The target is an ATP-cone domain-containing protein from Chloroflexota, or possibly one domain of it. Its site is mostly helical, with hydrophobic side chains beside a polar, largely acidic stretch and a few loops. The binder is a nanobody.

Target sequence: MEKTILALHPDPTKQGVQIEKSKYDVVRSAIIAMLKSNGSMSFTDLGNAVEDRLRKSFDGSILWYYTTVKLDLEARKEIRRVPKTSPQMIELAG

Starting nanobody: QVQLQESGGGLVQAGGSLRLSCTTSGFTLDNYFPSWFRQAPGEEREFVGRIGDDPAFNRYADSVKGRFTISRDNAKNTFYLQMNSLKTEDTAVYYCAAFALMENKFYWGQGTQVTVSS

In silico complex, binder last:
């Protein structure tokens, strides 16, 4: 039986989603690594970079898990949207 | 409602070039991943490329790197696939697609036939 984690949503009125912990950890690590290496990135560019990093080793839809984990990291304040940006820019919160 | 429509397909000689267009409507600007896929007869649909906001983050399948270029014109709600140095193995139906982040799924165009003759 695989362990799960509740991936949170930044809007507190919305319910989170249970996902596989192993997939959460892999996607979280990829997001954090890209932001450490590149600084702020747009939501789309970060997703493309994560997908490119994981494409041969990941079982499942990378973009689905990327969006799910990205929202969780925002809710937990590990990453944040850069204010007043278009397209949406993402950076490490620390 | 979300709509995508490809145009520009046709018959081209090997070594030639062709440019496909995808006109889009119904997307929220900061919540999608514009993409191209293709499907040869009897095969599964395969990824060709995906557009980033910065061209440095565009993605391409290994089989098309260096020959195909993806671009967009936001004023026309259109994105493009420029195909150069075409080979007979590039023959396929080409689909534009967009991954909608809020719905966590792909939307697809109807497809356009590209045929590369030797």
């Amino acid at each position: 039986m695989e362990k799960t984690i509740l991936a949170l949503h930044p809007d507190p009125t919305k319910q989170g989603v249970q996902i596989e912990k192993s997939k959460y950890d892999v996607v979280r690590s990829a997001i954090i690594a890209m932001l450490k290496s590149n600084g702020s990135m747009s939501f789309t560019d970060l997703g493309n970079a994560v997908e490119d990093r994981l494409r041969k080793s990941f079982d499942g839809s990378i973009l689905w898990y990327y969006t799910t984990v990205k929202l969780d990291l925002e809710a937990r304040k590990e990453i944040r949207r850069v204010p007043k940006t278009s397209p949406q820019m993402i950076e490490l919160a620390g | 409602q979300v709509q995508l429509q490809e145009s520009g397909g046709g018959l081209v000689q090997a070594g030639g070039s062709l440019r496909l267009s995808c006109t889009t409507s119904g997307f929220t600007l900061d919540n999608y991943f514009p993409s191209w896929f293709r499907q040869a007869p009897g095969e599964e649909r395969e990824f060709v490329g995906r557009i980033g906001d910065d061209p440095a983050f565009n993605r391409y399948a290994d089989s098309v790197k260096g020959r195909f270029t993806i671009s967009r014109d936001n004023a026309k709600n259109t994105f493009y696939l420029q195909m150069n140095s075409l080979k007979t193995e590039d023959t396929a139906v080409y689909y534009c697609a967009a991954f909608a982040l809020m719905e966590n799924k792909f939307y697809w165009g109807q497809g356009t036939q590209v045929t590369v003759s030797s």

Residues are numbered sequentially along each chain, not by an antibody scheme. Every structure and effect here comes from computing and comparing predicted complexes, and none is measured.

## G52L in CDR2

Will the target be bound less tightly after G52L? Yes, far less tightly, the prediction says. The binder's Gly52 lightly touches target Thr44, Asp45 and Asn48, and with leucine the complex cannot be modelled reliably. There is probably no room for a bulky side chain here.

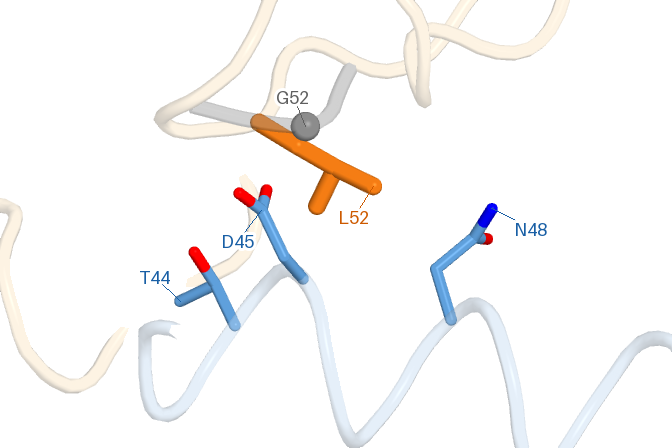
G52L, with the old residue in gray, the new one in orange, and target Thr44, Asp45 and Asn48 in blue. The close-ups each come from a single predicted structure, whose polar contacts are dashed; only those that persist from model to model count as bonds in the text.

## F99E in CDR3

Will F99E let the binder engage the target more strongly? No, it is predicted to engage much less strongly. The binder's Phe99 rests against target Leu63, whereas the glutamate variant finds no dependable placement. A charge may be hard to accommodate in these hydrophobic surroundings.

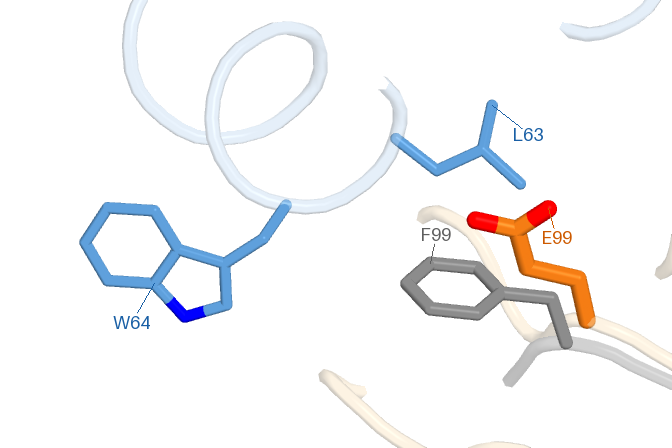
F99E laid onto the earlier pose, with target Leu63 and Trp64.

## R50K with F57H

Do R50K and F57H push the affinity up or down? Down, and steeply, in the prediction. The binder's Arg50 forms a salt bridge with target Glu51, while its Phe57 lies against target Met41, Asp45 and Ala49. The variant yields no trustworthy complex. Lysine's shorter reach or histidine's smaller, more polar ring could be responsible.

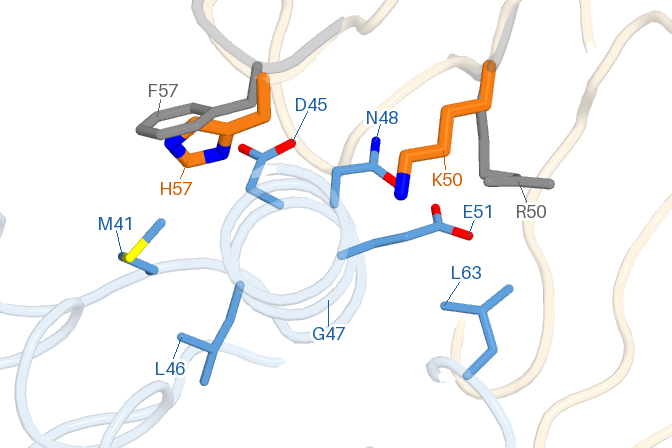
R50K and F57H laid onto the earlier pose, with target residues including Met41, Asp45, Asn48 and Glu51.

## R59H in CDR2

Is R59H likely to strengthen binding? No, it is expected to weaken it. The binder's Arg59 forms salt bridges with target Glu51 and Asp52, while histidine hydrogen-bonds to target Asp52 and Arg55. The polar ring may fit poorly here, though the contacts cannot tell us whether the lost charge matters.

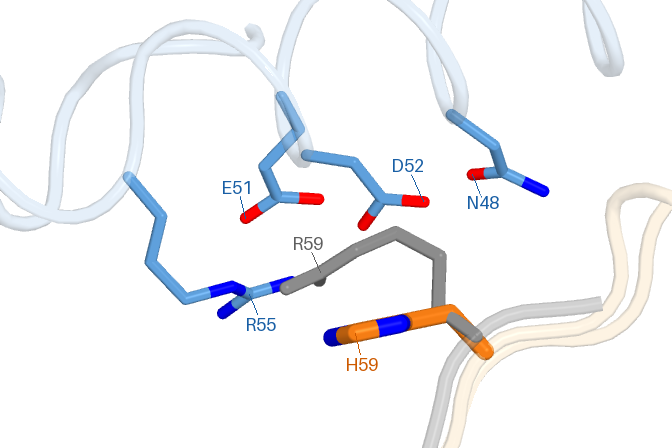
R59H beside target Asn48, Glu51, Asp52 and Arg55.

## Y32Q in CDR1

Would the Y32Q variant bind better or worse than the running best, still the starting design? Better, by prediction, so Y32Q is carried forward. Tyrosine and glutamine both only graze target Thr44, and the binder's Phe99 loses its contact with target Leu63. These contacts do not explain the gain.

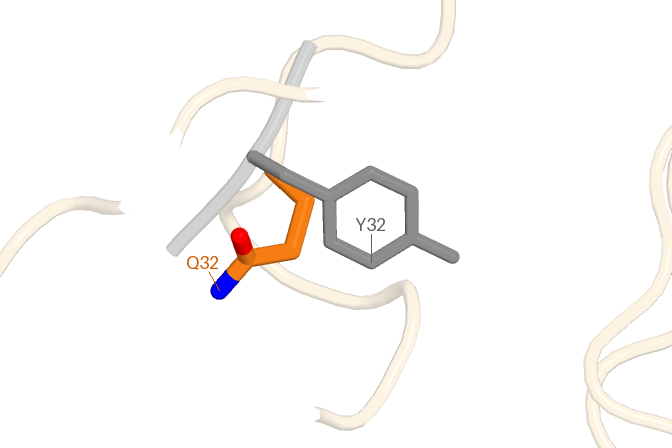
Y32Q, with no target residue near enough to draw.

## F33L with F106Y

How do F33L and F106Y alter the way the binder recognises the target? Predicted recognition is essentially unchanged, and neither is kept. The binder's Phe33 spreads across target Phe43, Thr44, Gly47, Asn48, Leu63 and Tyr66, of which leucine retains Thr44 and Leu63. Tyrosine at 106 mostly gives up phenylalanine's contact with target Leu63, but the binder's Phe99 returns there, perhaps compensating.

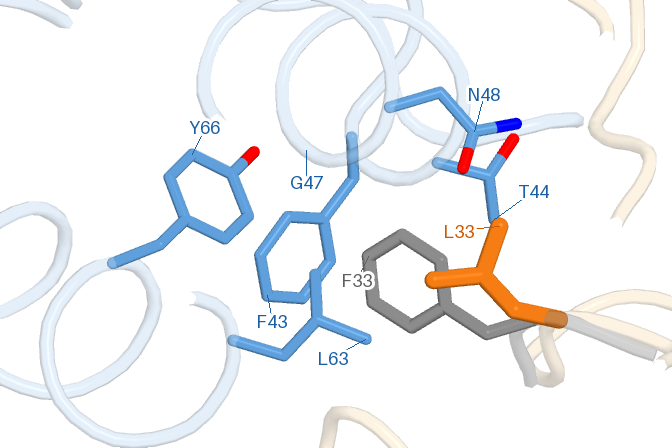
F33L among target Phe43, Thr44, Gly47, Asn48, Leu63 and Tyr66.

## F33L alone

Will the target be held less tightly after F33L alone? No, about equally tightly in the model, and Phe33 stays. Leucine again covers less surface, while the binder's Asp53 gains a hydrogen bond to target Thr44 and its Phe99 regains target Leu63. In this background, such adjustments may offset the missing ring.

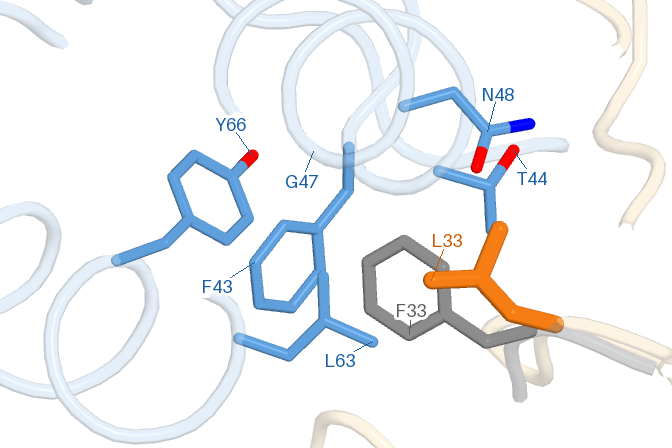
F33L alone, with target residues including Phe43, Thr44, Leu63 and Tyr66.

## R50S with D53S

Will R50S and D53S let the binder engage more strongly? No, less strongly, as computed. At binder position 50, serine loses arginine's salt bridge to target Glu51 and its packing against target Asn48 and Leu63. Serine at 53 preserves the hydrogen bonds to target Ser42 and Asp45. Losing Arg50 thus looks the likelier cause, although this design does not separate the two.

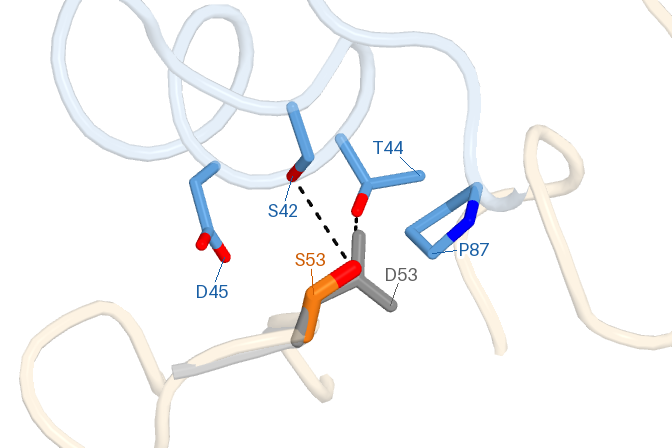
D53S beside target Ser42, Thr44, Asp45 and Pro87.

## D54P with N104H

Which way would you expect D54P and N104H to move the affinity? Sharply down, according to the prediction, which no longer settles on a complex. The binder's Asp54 has a backbone hydrogen bond to target Asp45, and its Asn104 sits against target Trp64 and Thr67. Proline lacks a backbone NH and could disrupt that bond, or histidine could crowd its neighbours.

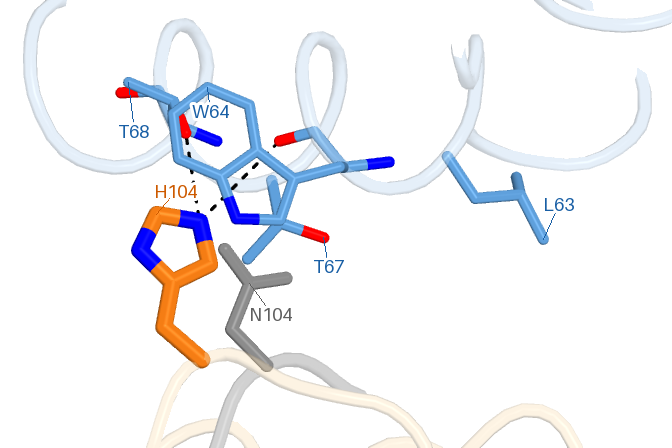
N104H beside target Leu63, Trp64, Thr67 and Thr68.

## F106R in CDR3

Is F106R likely to strengthen binding? Yes, the prediction says so, and it joins Y32Q in the running best. The binder's Phe106 leans on target Leu63, yet arginine has no lasting target contact. Instead the nanobody shifts, its Asn31 hydrogen-bonding to target Lys70 and Gln88 and its Arg50 to target Asn48. Removing the aromatic ring may let it settle more favorably.

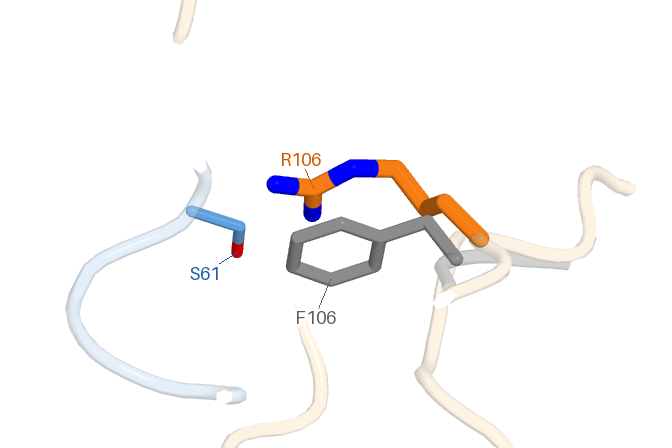
F106R near target Ser61, with the old binder laid onto the new pose.

## D53I with R106G

Would a variant with D53I and R106G bind better or worse than the running best? Neither: predicted binding is about the same, and the pair is dropped. As the pose shifts, isoleucine trades aspartate's hydrogen bonds to target Thr44 and Gln88 for packing against target Ser42, Asp45 and Pro87. Glycine, like arginine, holds no steady contact, which suggests that binder position 106 does not need a positive charge.

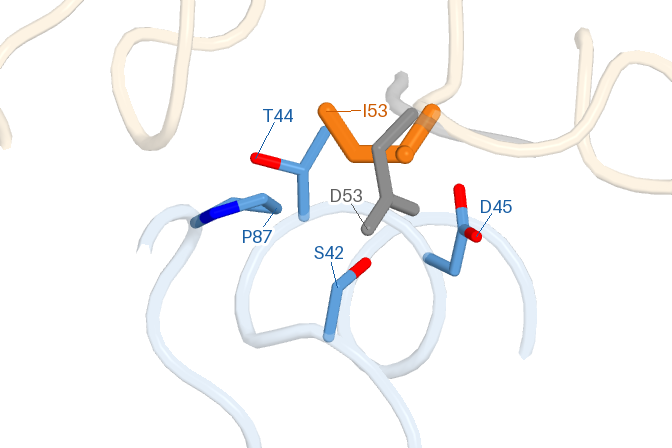
D53I near target Ser42, Thr44, Asp45 and Pro87, with the old binder laid onto the new pose.

## R59L with M102L

How do R59L and M102L change recognition? It improves in the model, and both are carried forward. The binder's Leu59 packs against target Glu51 and Asp52 in place of arginine's salt bridges. Its Met102 only brushes target Gln15, Gly16 and Val17, whereas Leu102 nestles against target Phe43 and Leu71, a plausible hydrophobic gain. The pose also moves, bringing binder Asp30 to target Ser86 and Pro87. This design alone cannot apportion the credit.

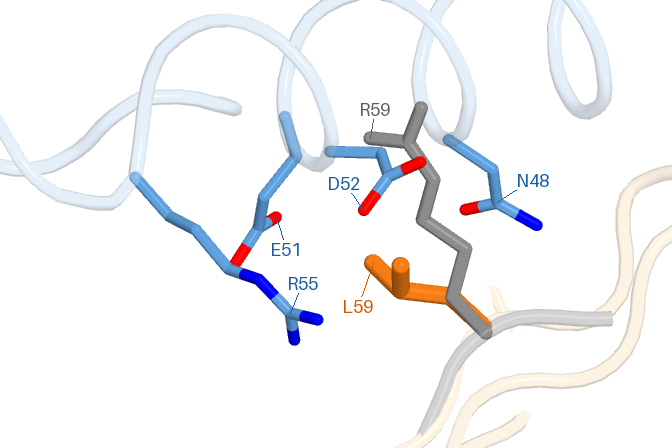
R59L near target Asn48, Glu51, Asp52 and Arg55, with the old binder laid onto the new pose.

## L59R in CDR2

Will the target be bound less tightly after the reversal L59R? No, about as tightly, by computation, so Leu59 stays. Arginine recovers its salt bridges to target Glu51 and Asp52, but also approaches the target's positive Arg55, which may cancel the benefit. Since either residue serves here, M102L probably accounts for the preceding gain.

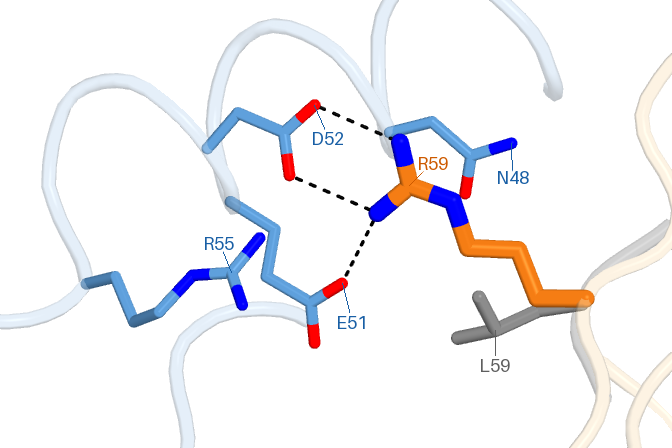
L59R near target Asn48, Glu51, Asp52 and Arg55, with the old binder laid onto the new pose.

## F33L with L101F

Will F33L and L101F make the binder engage more strongly? No, far less strongly in the prediction. At binder position 33, leucine lets go of target Phe43, Gly47 and Tyr66. The new ring at 101 reaches target Phe43 and Tyr66 but abandons Leu63 and Thr67. A ring supplied from CDR3 apparently cannot stand in for the original arrangement.

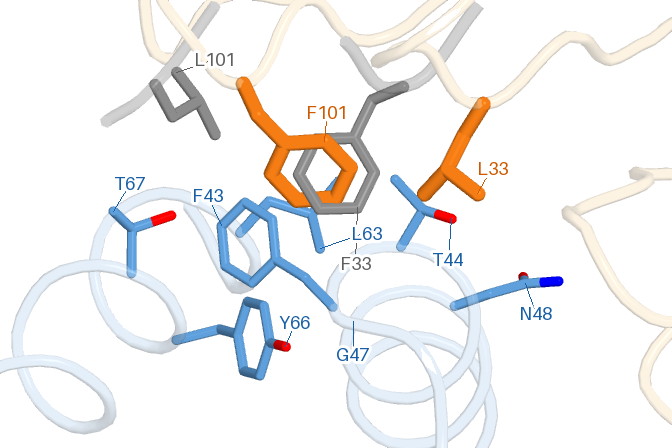
F33L and L101F, with target residues including Phe43, Leu63, Tyr66 and Thr67.

## D54Y with L102F

What is your view: do D54Y and L102F push affinity up or down? Down, as modelled. The binder's Tyr54 keeps the backbone bond to target Asp45, and its Phe102 adds target Thr67 to Phe43 and Leu71. However, binder Asp30 and Asn31 lose their contacts with the target's Ser86 to Gln88 loop. Extra bulk at either mutated position may nudge CDR1 away.

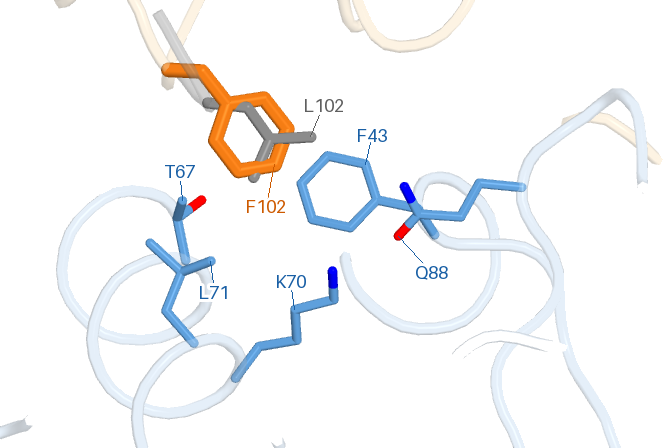
L102F among target Phe43, Thr67, Lys70, Leu71 and Gln88.

## F33L with F57W

Are F33L and F57W likely to strengthen binding? No, they are predicted to weaken it. The binder's Trp57 extends to target Met34 and Asn38 but lacks the backbone hydrogen bond to target Asn48, while its Leu33 loses target Phe43, Gly47 and Tyr66. Tryptophan's wider reach seems not to repay these losses.

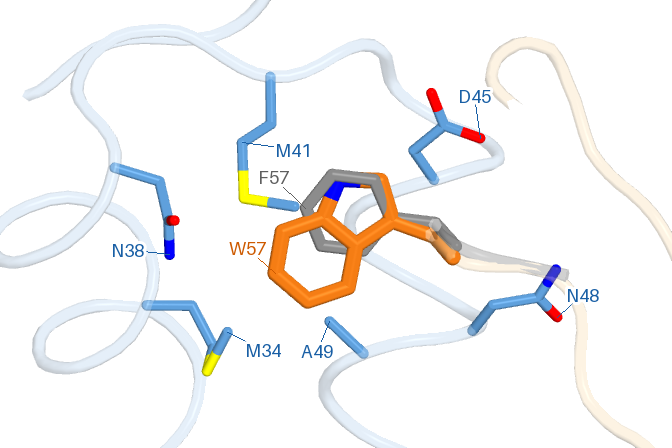
F57W among target Met34, Asn38, Met41, Asp45, Asn48 and Ala49.

## F33L revisited

Would F33L alone now bind better or worse than the running best? Worse, the prediction says, so the previous setback need not come from F57W. Leucine again retains only target Thr44 and Leu63, and this time binder Asp30 also loses target Ser86 and Pro87. The shifted pose seems to depend more on the ring: a mutation that is neutral in one background can be costly in another.

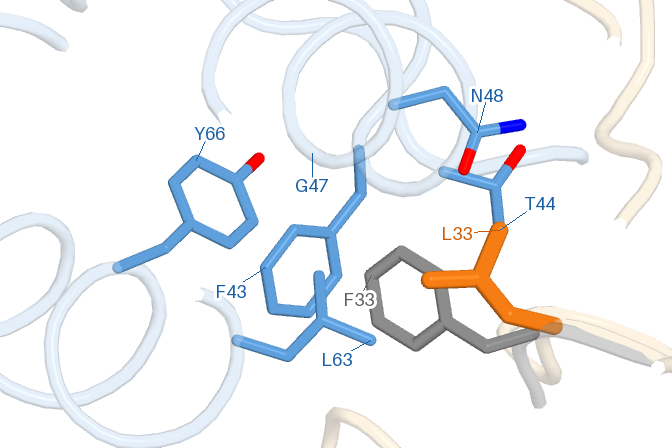
F33L, with target Phe43, Thr44, Gly47, Asn48, Leu63 and Tyr66.

## What the predictions favor

The best design overall carries Y32Q, R59L, M102L and F106R. It is predicted to bind far better than the start, with a confidently modelled interface.

Final nanobody: QVQLQESGGGLVQAGGSLRLSCTTSGFTLDNQFPSWFRQAPGEEREFVGRIGDDPAFNLYADSVKGRFTISRDNAKNTFYLQMNSLKTEDTAVYYCAAFALLENKRYWGQGTQVTVSS

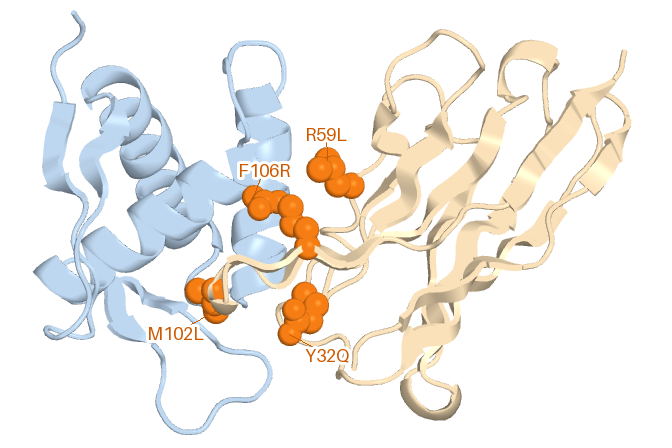
The final complex, with the target pale blue, the binder pale orange and the side chains that differ from the start as orange spheres.

For the target's hydrophobic surface around Phe43, Leu63, Tyr66 and Leu71, the predictions favor phenylalanine at binder position 33 and leucines at 101 and 102. Along the polar stretch, they favor a close-fitting CDR2, with tiny Gly52, Arg50 paired with target Glu51, Phe57 against target Met41 and Ala49, and backbone hydrogen bonds to target Asp45 and Asn48.

With little direct contact involved, they also prefer glutamine to tyrosine at binder position 32 and a non-aromatic residue at 106. Position 59 accepts leucine or arginine, and 53 appears to tolerate isoleucine.

In the binder, the predictions argue against bulk at 52, glutamate at 99, histidine at 59 and, in the final background, leucine at 33. They also disfavor the paired mutations that shorten Arg50, put proline at 54 or enlarge the CDR3 leucines, although none of those changes is tested alone.